User: How does a binder grip exposed nonpolar side chains when charged ones lie all around them? That is the problem at this mostly helical site on the HTH-type transcriptional regulator KmtR.

Target: MDPMTEAAAPAVAPAASLSHPVEPDQERLDTATETFRMLADPTRLHILWILTRGEADVTALIEQTGGSRTAVSQHLAKLRFTGLVDTRKEGRRVIYRIHDGHLSRLILEGINHADHVVTGEPPHA

Starting nanobody: QLQLVESGGGLVQAGGSMRLSCAASRNLSKFFMGWHRQAPGKQRELVAKINSSYTGYADSVKGRFTISRDNTKNTVYLQMNSLKVEDTAVYYCAALDLSDVKLYWGQGTQVTVSS

Predicted structure:
């Protein structure tokens, strides 16, 4: 029984110019799964989408999502706990942001895919 | 359905060390664990977190605090060294069940750092 996990071709030393997908190890699979679980809530996904467009404080997020302060604050606590958002202080306000470009692209692609499904538009290459 | 009980808090002089413990009522292998703290009049803030893959720390405690876990004892620890008066707070153990994204809190333990 040979697992079909062929080693990737030897990497050229440049910064990922010849990168090819390497089979993820368990740590990376677990980490990615944790991230997807955190995205699997409409309100949390909405908060994250707003943050892909720019940083925001809790008041702006409540206003844009239509959620209660309690619910939005609980979602933000979970998102910060798992590292999907971080914060900085600006006077008395706490400003939330996504600093990871990969996470931002993941969120946007998820919404783009959903738009395709809702409109019935054929997938683009 | 998950209970978390903190212990080990108390009074310590600045520059001193203290170790907090968080005993859980169930196996922790499926939980994302962490410590938060809340000083009087301030928002509760994340201090340290741990899962099976990594640990993370707030900038204010990096290099001074270490989170660890012993799954055989269902316990998470926070080793706090080089304590500052600014570390005075109630410290809360937290657990996130990633399967349903449910967050559990302990009752808190007081840490007071005196000059």
């Amino acid at each position: 029984m040979d697992p079909m996990t062929e080693a990737a071709a030897p990497a050229v030393a440049p910064a990922a110019s010849l990168s090819h997908p390497v089979e993820p190890d368990q740590e990376r699979l677990d980490t990615a799964t944790e991230t997807f679980r955190m995205l699997a809530d409409p309100t949390r996904l909405h908060i994250l989408w707003i943050l892909t467009r720019g940083e925001a404080d809790v008041t702006a997020l409540i206003e844009q999502t239509g959620g209660s302060r309690t619910a939005v604050s609980q979602h933000l606590a979970k998102l910060r706990f798992t590292g999907l958002v971080d914060t900085r202080k600006e006077g008395r306000r706490v400003i939330y942001r996504i600093h990871d470009g990969h996470l931002s692209r993941l969120i946007l692609e998820g919404i783009n895919h959903a738009d395709h499904v809702v409109t019935g538009e054929p997938p683009h290459a | 359905q998950l209970q978390l009980v903190e212990s080990g808090g108390g009074l310590v002089q600045a520059g001193g060390s203290m170790r907090l413990s968080c005993a859980a009522s169930r196996n922790l292998s499926k939980f994302f664990m962490g410590w938060h703290r809340q000083a009087p009049g301030k928002q509760r803030e994340l201090v340290a977190k741990i899962n099976s893959s990594y640990t993370g720390y707030a900038d204010s405690v990096k290099g001074r605090f270490t989170i660890s876990r012993d799954n055989t004892k269902n316990t998470v620890y926070l080793q706090m060294n080089s304590l500052k008066v600014e570390d005075t707070a109630v410290y809360y153990c937290a657990a996130l069940d990633l399967s349903d994204v449910k967050l559990y809190w302990g009752q808190g333990t007081q840490v007071t750092v005196s000059s």

Expert: It has to cover the nonpolar groups without stripping water from charges that have no partner. At the start, binder Phe32, His36, Leu46, Ala94, Leu96 and Leu103 gather around target Phe81. Binder Val101 lies against target Met38 and Arg44, and binder Asn51 hydrogen-bonds to target Glu34. Numbering is sequential along each chain, not an antibody scheme. All structures and outcomes here are computed, with no measurements behind them.

User: Is Ser52Asp with Leu98Phe something I'd regret ordering?

Expert: Not really; predicted binding is about the same. In CDR3, Leu98 touches only target Glu34, while Phe98 also reaches Arg37, Met38 and Thr82 in a shifted pose. Neither serine nor aspartate at CDR2 position 52 finds a lasting partner. The added contacts bring no clear gain, so the starting sequence remains the working design.

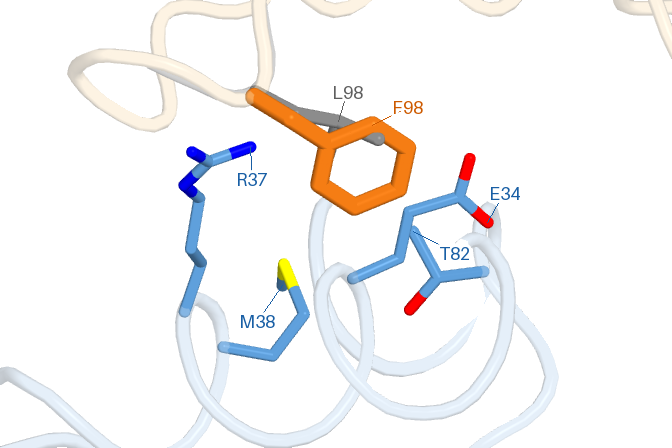
Leu98Phe, with the old side chain gray, the new one orange, and target Glu34, Arg37, Met38 and Thr82 blue. Throughout, dashed lines are the polar contacts of just the one model drawn; the description keeps to bonds found in a majority of the models.

User: Rate Gly34Arg, Ser53Asn and Leu98Tyr together as positive, negative or null for affinity.

Expert: Strongly negative, most likely, and no reliable bound arrangement emerges. Beforehand, binder Gly34 grazes target Phe81, Ser53 meets target Glu27 and Leu98 meets target Glu34. A long, charged arginine may not fit beside the target's ring, though this round cannot separate the changes.

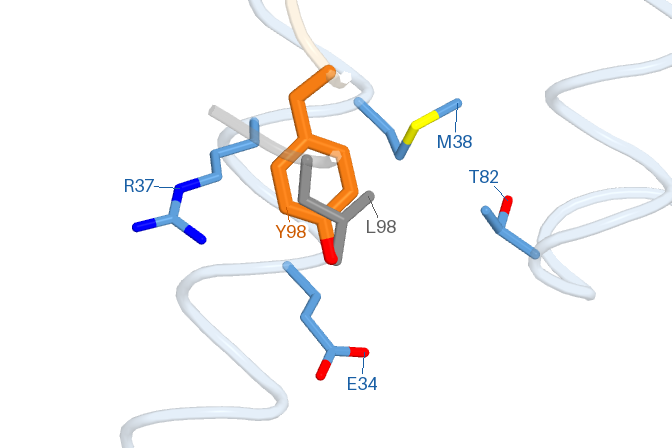
Leu98Tyr with target Glu34, Arg37, Met38 and Thr82.

User: Does Leu98Phe with Leu103Met leave binding unchanged?

Expert: No, predicted binding goes up, and both enter the working design. Phe98 keeps target Glu34 and adds Met38 and Thr82, while Met103 covers target Lys78 and Phe81 as leucine does. Binder Leu96 gains target Lys78 and Thr82, although binder Asn51 loses its hydrogen bond. Broader nonpolar packing plausibly helps, but neither change is isolated.

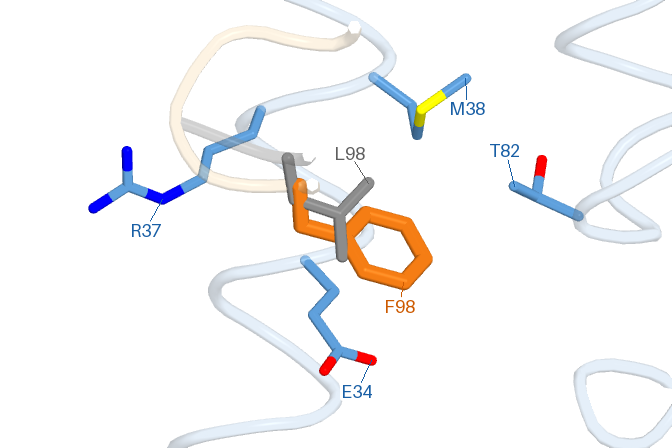
Leu98Phe with target Glu34, Arg37, Met38 and Thr82.

User: If the working design acquires Lys49Arg, Ala94Leu and Leu96Lys, which way does binding move?

Expert: Sharply downward, most likely, with no convincing complex. All three original residues lie by target Phe81, Lys49 only marginally. Leucine may overfill the space that Ala94 occupies, and Lys96 would bring a positive charge near target Lys78.

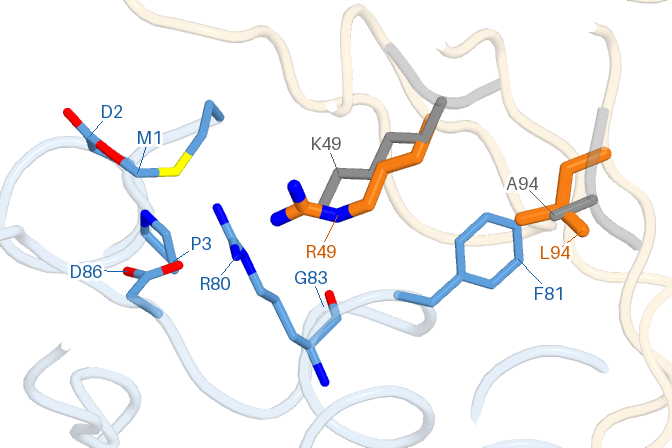
Lys49Arg and Ala94Leu, with target residues including Arg80, Phe81 and Gly83.

User: Identify the impact of Phe32His and Val101Tyr on binding strength.

Expert: Predicted strength falls steeply, and the binder's placement becomes uncertain. In the working design, CDR1's Phe32 rests on target Phe81 and Thr82. CDR3's Val101 fits against target Met38 and Arg44, its backbone hydrogen-bonded to target Lys78. Histidine may be too polar for the first spot, or tyrosine too large for the second.

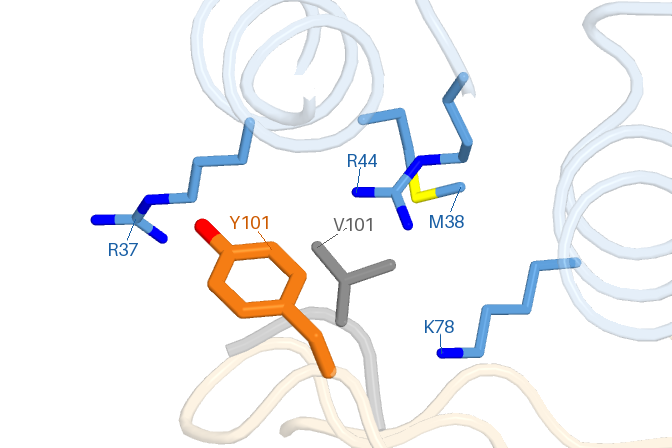
Val101Tyr with target Arg37, Met38, Arg44 and Lys78.

User: What is the expected outcome of Leu96Asp and Phe98Thr relative to the working design?

Expert: Likely much impaired, with no dependable structure to inspect. Leu96 ordinarily covers target Lys78, Phe81 and Thr82, and Phe98 covers target Glu34, Met38 and Thr82. Aspartate is costly to bury, even near a lysine, and threonine probably cannot span what the ring does.

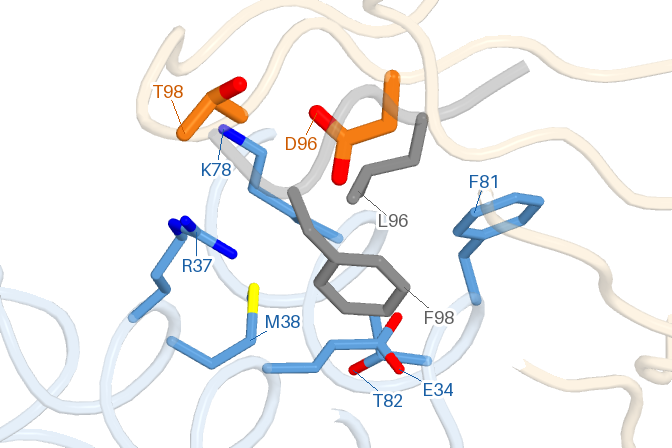
Leu96Asp and Phe98Thr, with target residues including Glu34, Met38, Lys78 and Phe81.

User: Would I regret ordering Gly34Glu with Val101Gln?

Expert: Probably; predicted binding gets far worse, and no clear docking remains. Glutamate would put bulk and charge where glycine skims target Phe81. Glutamine would replace valine's compact hydrocarbon against target Met38 and Arg44 with a flexible polar chain. Either could be responsible.

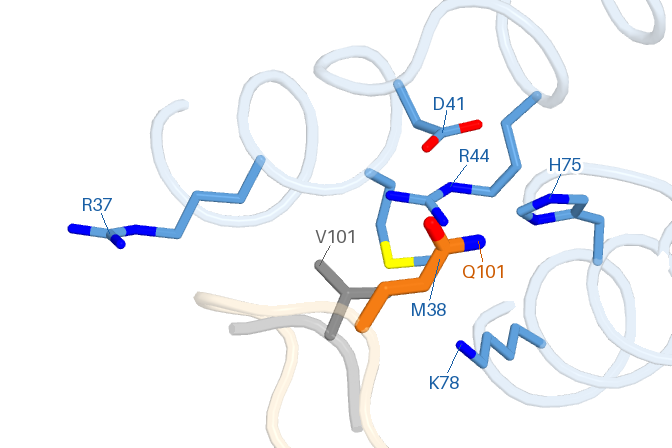
Val101Gln laid onto the working design's pose, with target residues including Met38, Arg44 and Lys78.

User: Is Leu96Phe with Phe98Tyr positive, negative or null for affinity?

Expert: Null, most likely, so neither is kept. Phe96 retains leucine's partners and adds target Met38, while Tyr98 lies on the same residues as phenylalanine. Binder Glu45 gains a salt bridge to target Lys89, but binder Val101 loses target Arg44. Both changed positions seem to tolerate these rings, without net benefit.

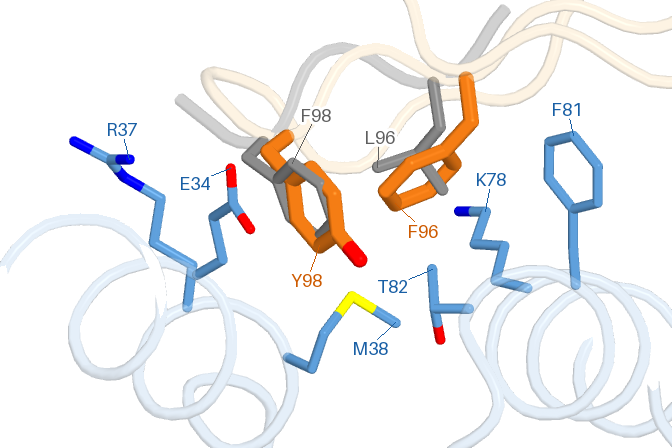
Leu96Phe and Phe98Tyr, with target residues including Glu34, Met38, Phe81 and Thr82.

User: Do Lys49Leu and Ala95Pro leave binding unchanged?

Expert: No, modelled binding drops heavily, leaving no trustworthy pose. Lys49 only brushes target Arg80, Phe81 and Gly83, and Ala95 hardly reaches that Phe81, so direct contacts explain little. Proline lacks a backbone NH and restricts the chain, which might distort the base of CDR3.

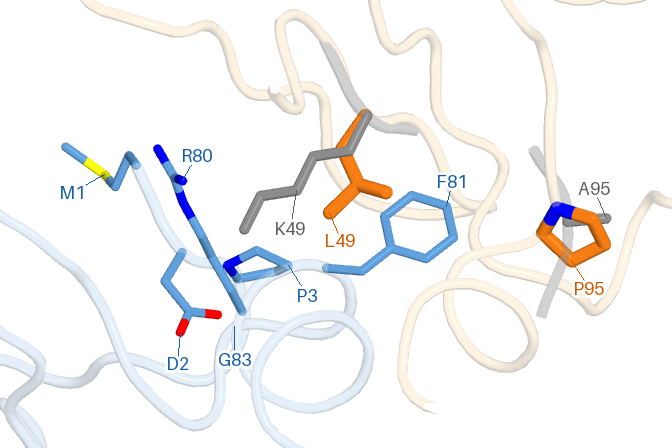
Lys49Leu and Ala95Pro laid onto the working design's pose, with target residues including Arg80, Phe81 and Gly83.

User: Suppose the working design takes Gly34Tyr and Val101Met. Where does binding go?

Expert: Downward, most likely. Tyr34 makes real contact with target Phe81 and Thr82, but the pose shifts: binder Phe32 leaves both, and binder Leu46 leaves Phe81. Met101 touches target Met38 and Lys78, without valine's Arg44 contact or backbone hydrogen bond. The tyrosine may displace existing packing, and new hydrogen bonds from binder His36 and Gln43 apparently do not compensate.

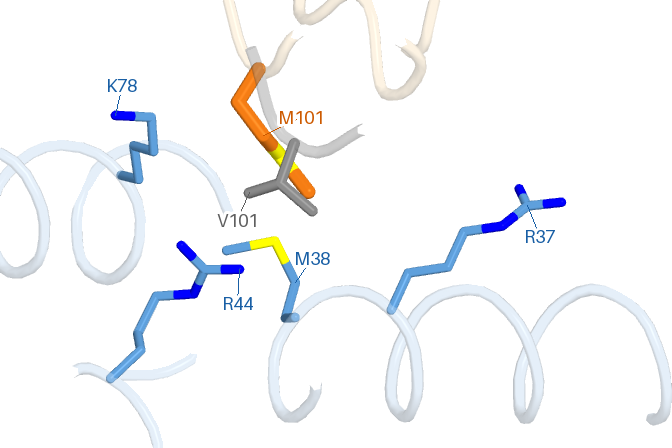
Val101Met with target Arg37, Met38, Arg44 and Lys78.

User: What impact do Ala95Gln and Leu96Gln have on binding strength?

Expert: A large decrease is predicted, with no settled binding mode. Ala95 has little target contact to lose, but Leu96 sits against target Lys78, Phe81 and Thr82. As with lysine and aspartate there, a polar group probably suits that surface poorly, though Gln95 may add crowding.

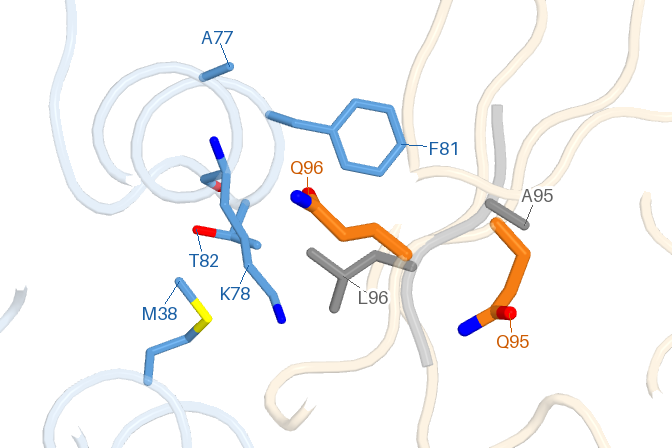
Leu96Gln and Ala95Gln, with target residues including Lys78, Phe81 and Thr82.

User: Report the expected outcome of Ser52Arg and Ser99Ala against the working design.

Expert: Likely much improved, and both are carried forward. Where serine has no stable partner, Arg52 lies against target Asp30, hydrogen-bonds to target Thr31 and forms a salt bridge with target Glu34. Binder Asn51 regains its bond to Glu34, and binder Leu96 reaches target Met38. Ala99 keeps serine's backbone hydrogen bond to target Arg37. A long cation meeting an acidic helix is the likeliest explanation, although the alanine may contribute.

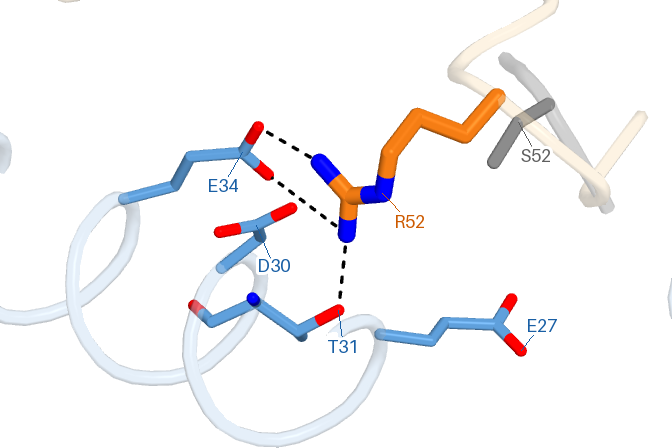
Ser52Arg with target Glu27, Asp30, Thr31 and Glu34.

User: Would I regret an order combining Gly34Val, Tyr54Lys and Met103Trp?

Expert: Probably; computed binding is far worse, and the complex is no longer well defined. Gly34 and Tyr54 only graze target Phe81 and Glu27, respectively, whereas Met103 lies along target Lys78 and Phe81. Branched valine and rigid tryptophan both add bulk near that ring, so crowding is plausible.

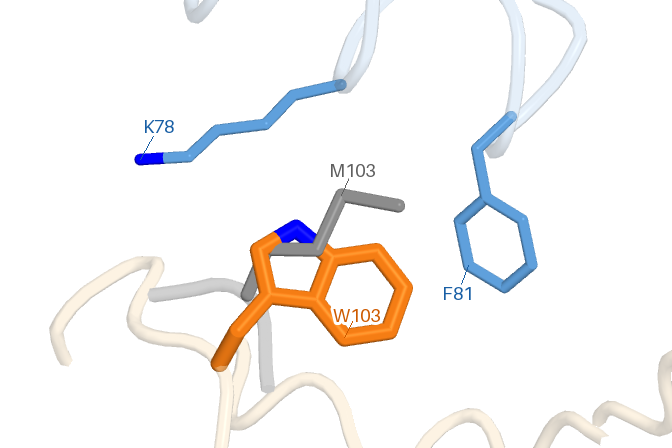
Met103Trp with target Lys78 and Phe81.

User: How do Arg52Asn and Met103Tyr rate for affinity: positive, negative or null?

Expert: Very negative, most likely, with no credible bound geometry. Short, neutral asparagine cannot reproduce arginine's salt bridge to target Glu34. Tyrosine, like tryptophan, may fit target Lys78 and Phe81 less readily than methionine or leucine does. Their shares of the loss are unknown.

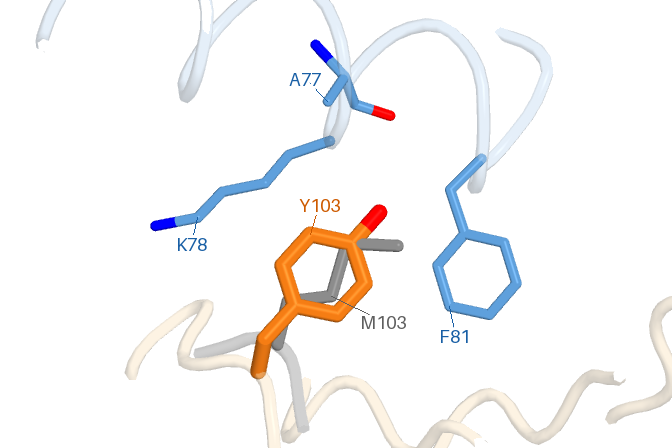
Met103Tyr with target Ala77, Lys78 and Phe81.

User: Does binding stay the same with Lys49Pro and Val101Leu?

Expert: No, it is predicted to go down. Pro49 meets target Phe81 more fully than lysine does, and Leu101 keeps target Met38 and the backbone bond to Lys78 but loses Arg44. The binder shifts, separating its Ala94 from target Phe81 and breaking hydrogen bonds from its Asn51 and Ser53 to target Glu34 and Glu27. Either change may disturb the wider fit.

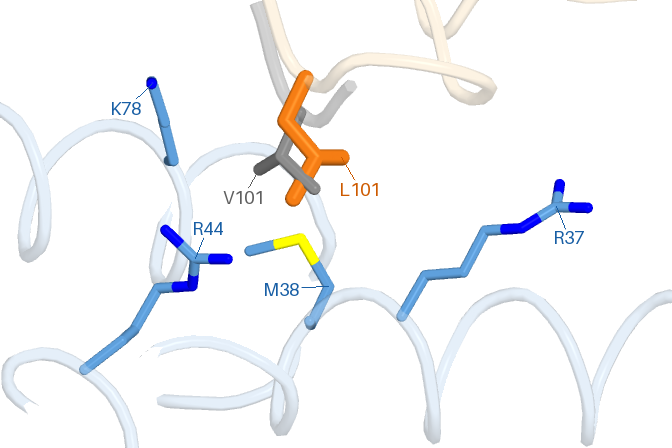
Val101Leu with target Arg37, Met38, Arg44 and Lys78.

User: If Lys30Gly, Phe32Leu and Tyr54Arg join the working design, which direction does binding take?

Expert: Upward, most likely, and all three are kept. Binder position 30 has no consistent contact before or after. Leu32 preserves the packing against target Phe81 and Thr82. Arg54, like tyrosine, only skims target Glu27, and now Thr31 too. Binder Lys49 settles against target Phe81 and hydrogen-bonds to its backbone, binder Val101 adds target Arg37, and binder Ser53 loses its bond to Glu27. Closer seating or extra positive charge near the acidic helix might explain the gain, but no single change can be credited.

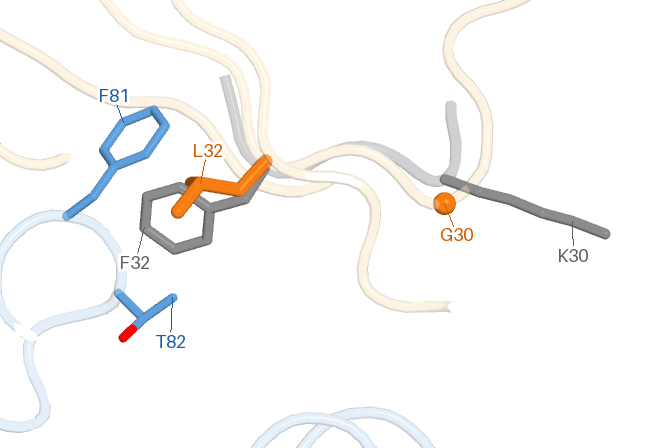
Phe32Leu and Lys30Gly with target Phe81 and Thr82.

User: Identify what Gly34Lys, Lys49Ser and Phe98Tyr do to binding strength.

Expert: It decreases greatly in the prediction, and the binder cannot be placed reliably. Serine is probably too short to keep Lys49's hold on target Phe81, and Lys34 may crowd the same ring. Phe98 covers target Glu34, Met38 and Thr82, but tyrosine is tolerated there alongside Leu96Phe, making it the weaker suspect.

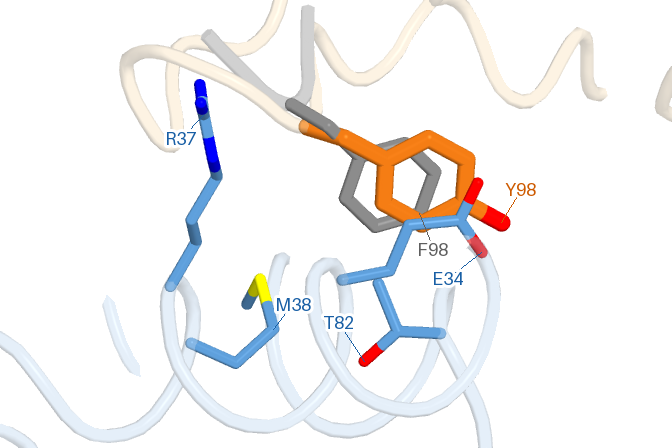
Phe98Tyr laid onto the working design's pose, with target Glu34, Arg37, Met38 and Thr82.

User: Which design comes out best overall?

Expert: The one carrying Lys30Gly, Phe32Leu, Ser52Arg, Tyr54Arg, Leu98Phe, Ser99Ala and Leu103Met. It is predicted to bind far better than the start, with a confidently modelled interface.

Final sequence: QLQLVESGGGLVQAGGSMRLSCAASRNLSGFLMGWHRQAPGKQRELVAKINRSRTGYADSVKGRFTISRDNTKNTVYLQMNSLKVEDTAVYYCAALDFADVKMYWGQGTQVTVSS

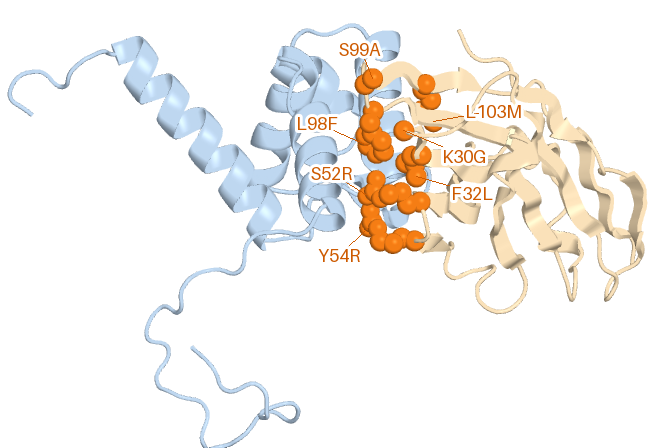
The final complex, with the target pale blue, the binder pale orange and side chains that differ from the start as orange spheres.

User: What does this target want from a binder?

Expert: The predictions favor a close, largely nonpolar enclosure for target Phe81, built from binder Leu32, His36, Leu46, Ala94, Leu96 and Met103, with Lys49 bonding to the target backbone. Position 96 appears to need a hydrophobic side chain, and 103 a flexible, nonaromatic one.

Around target Met38, they favor an aromatic residue at binder position 98 and compact valine at 101, with CDR3 backbone hydrogen bonds to target Arg37 and Lys78. At target Thr31 and Glu34, they favor a long positive side chain, binder Arg52, supported by Asn51.

They disfavor designs that replace binder Gly34, Lys49, Ala95 or Val101, enlarge Ala94, make 96 polar or put a ring at 103. Those changes all come with others, so each warning is an inference. The broad preference is to cover the nonpolar patch without crowding it and to give the neighboring acidic helix a complementary charge.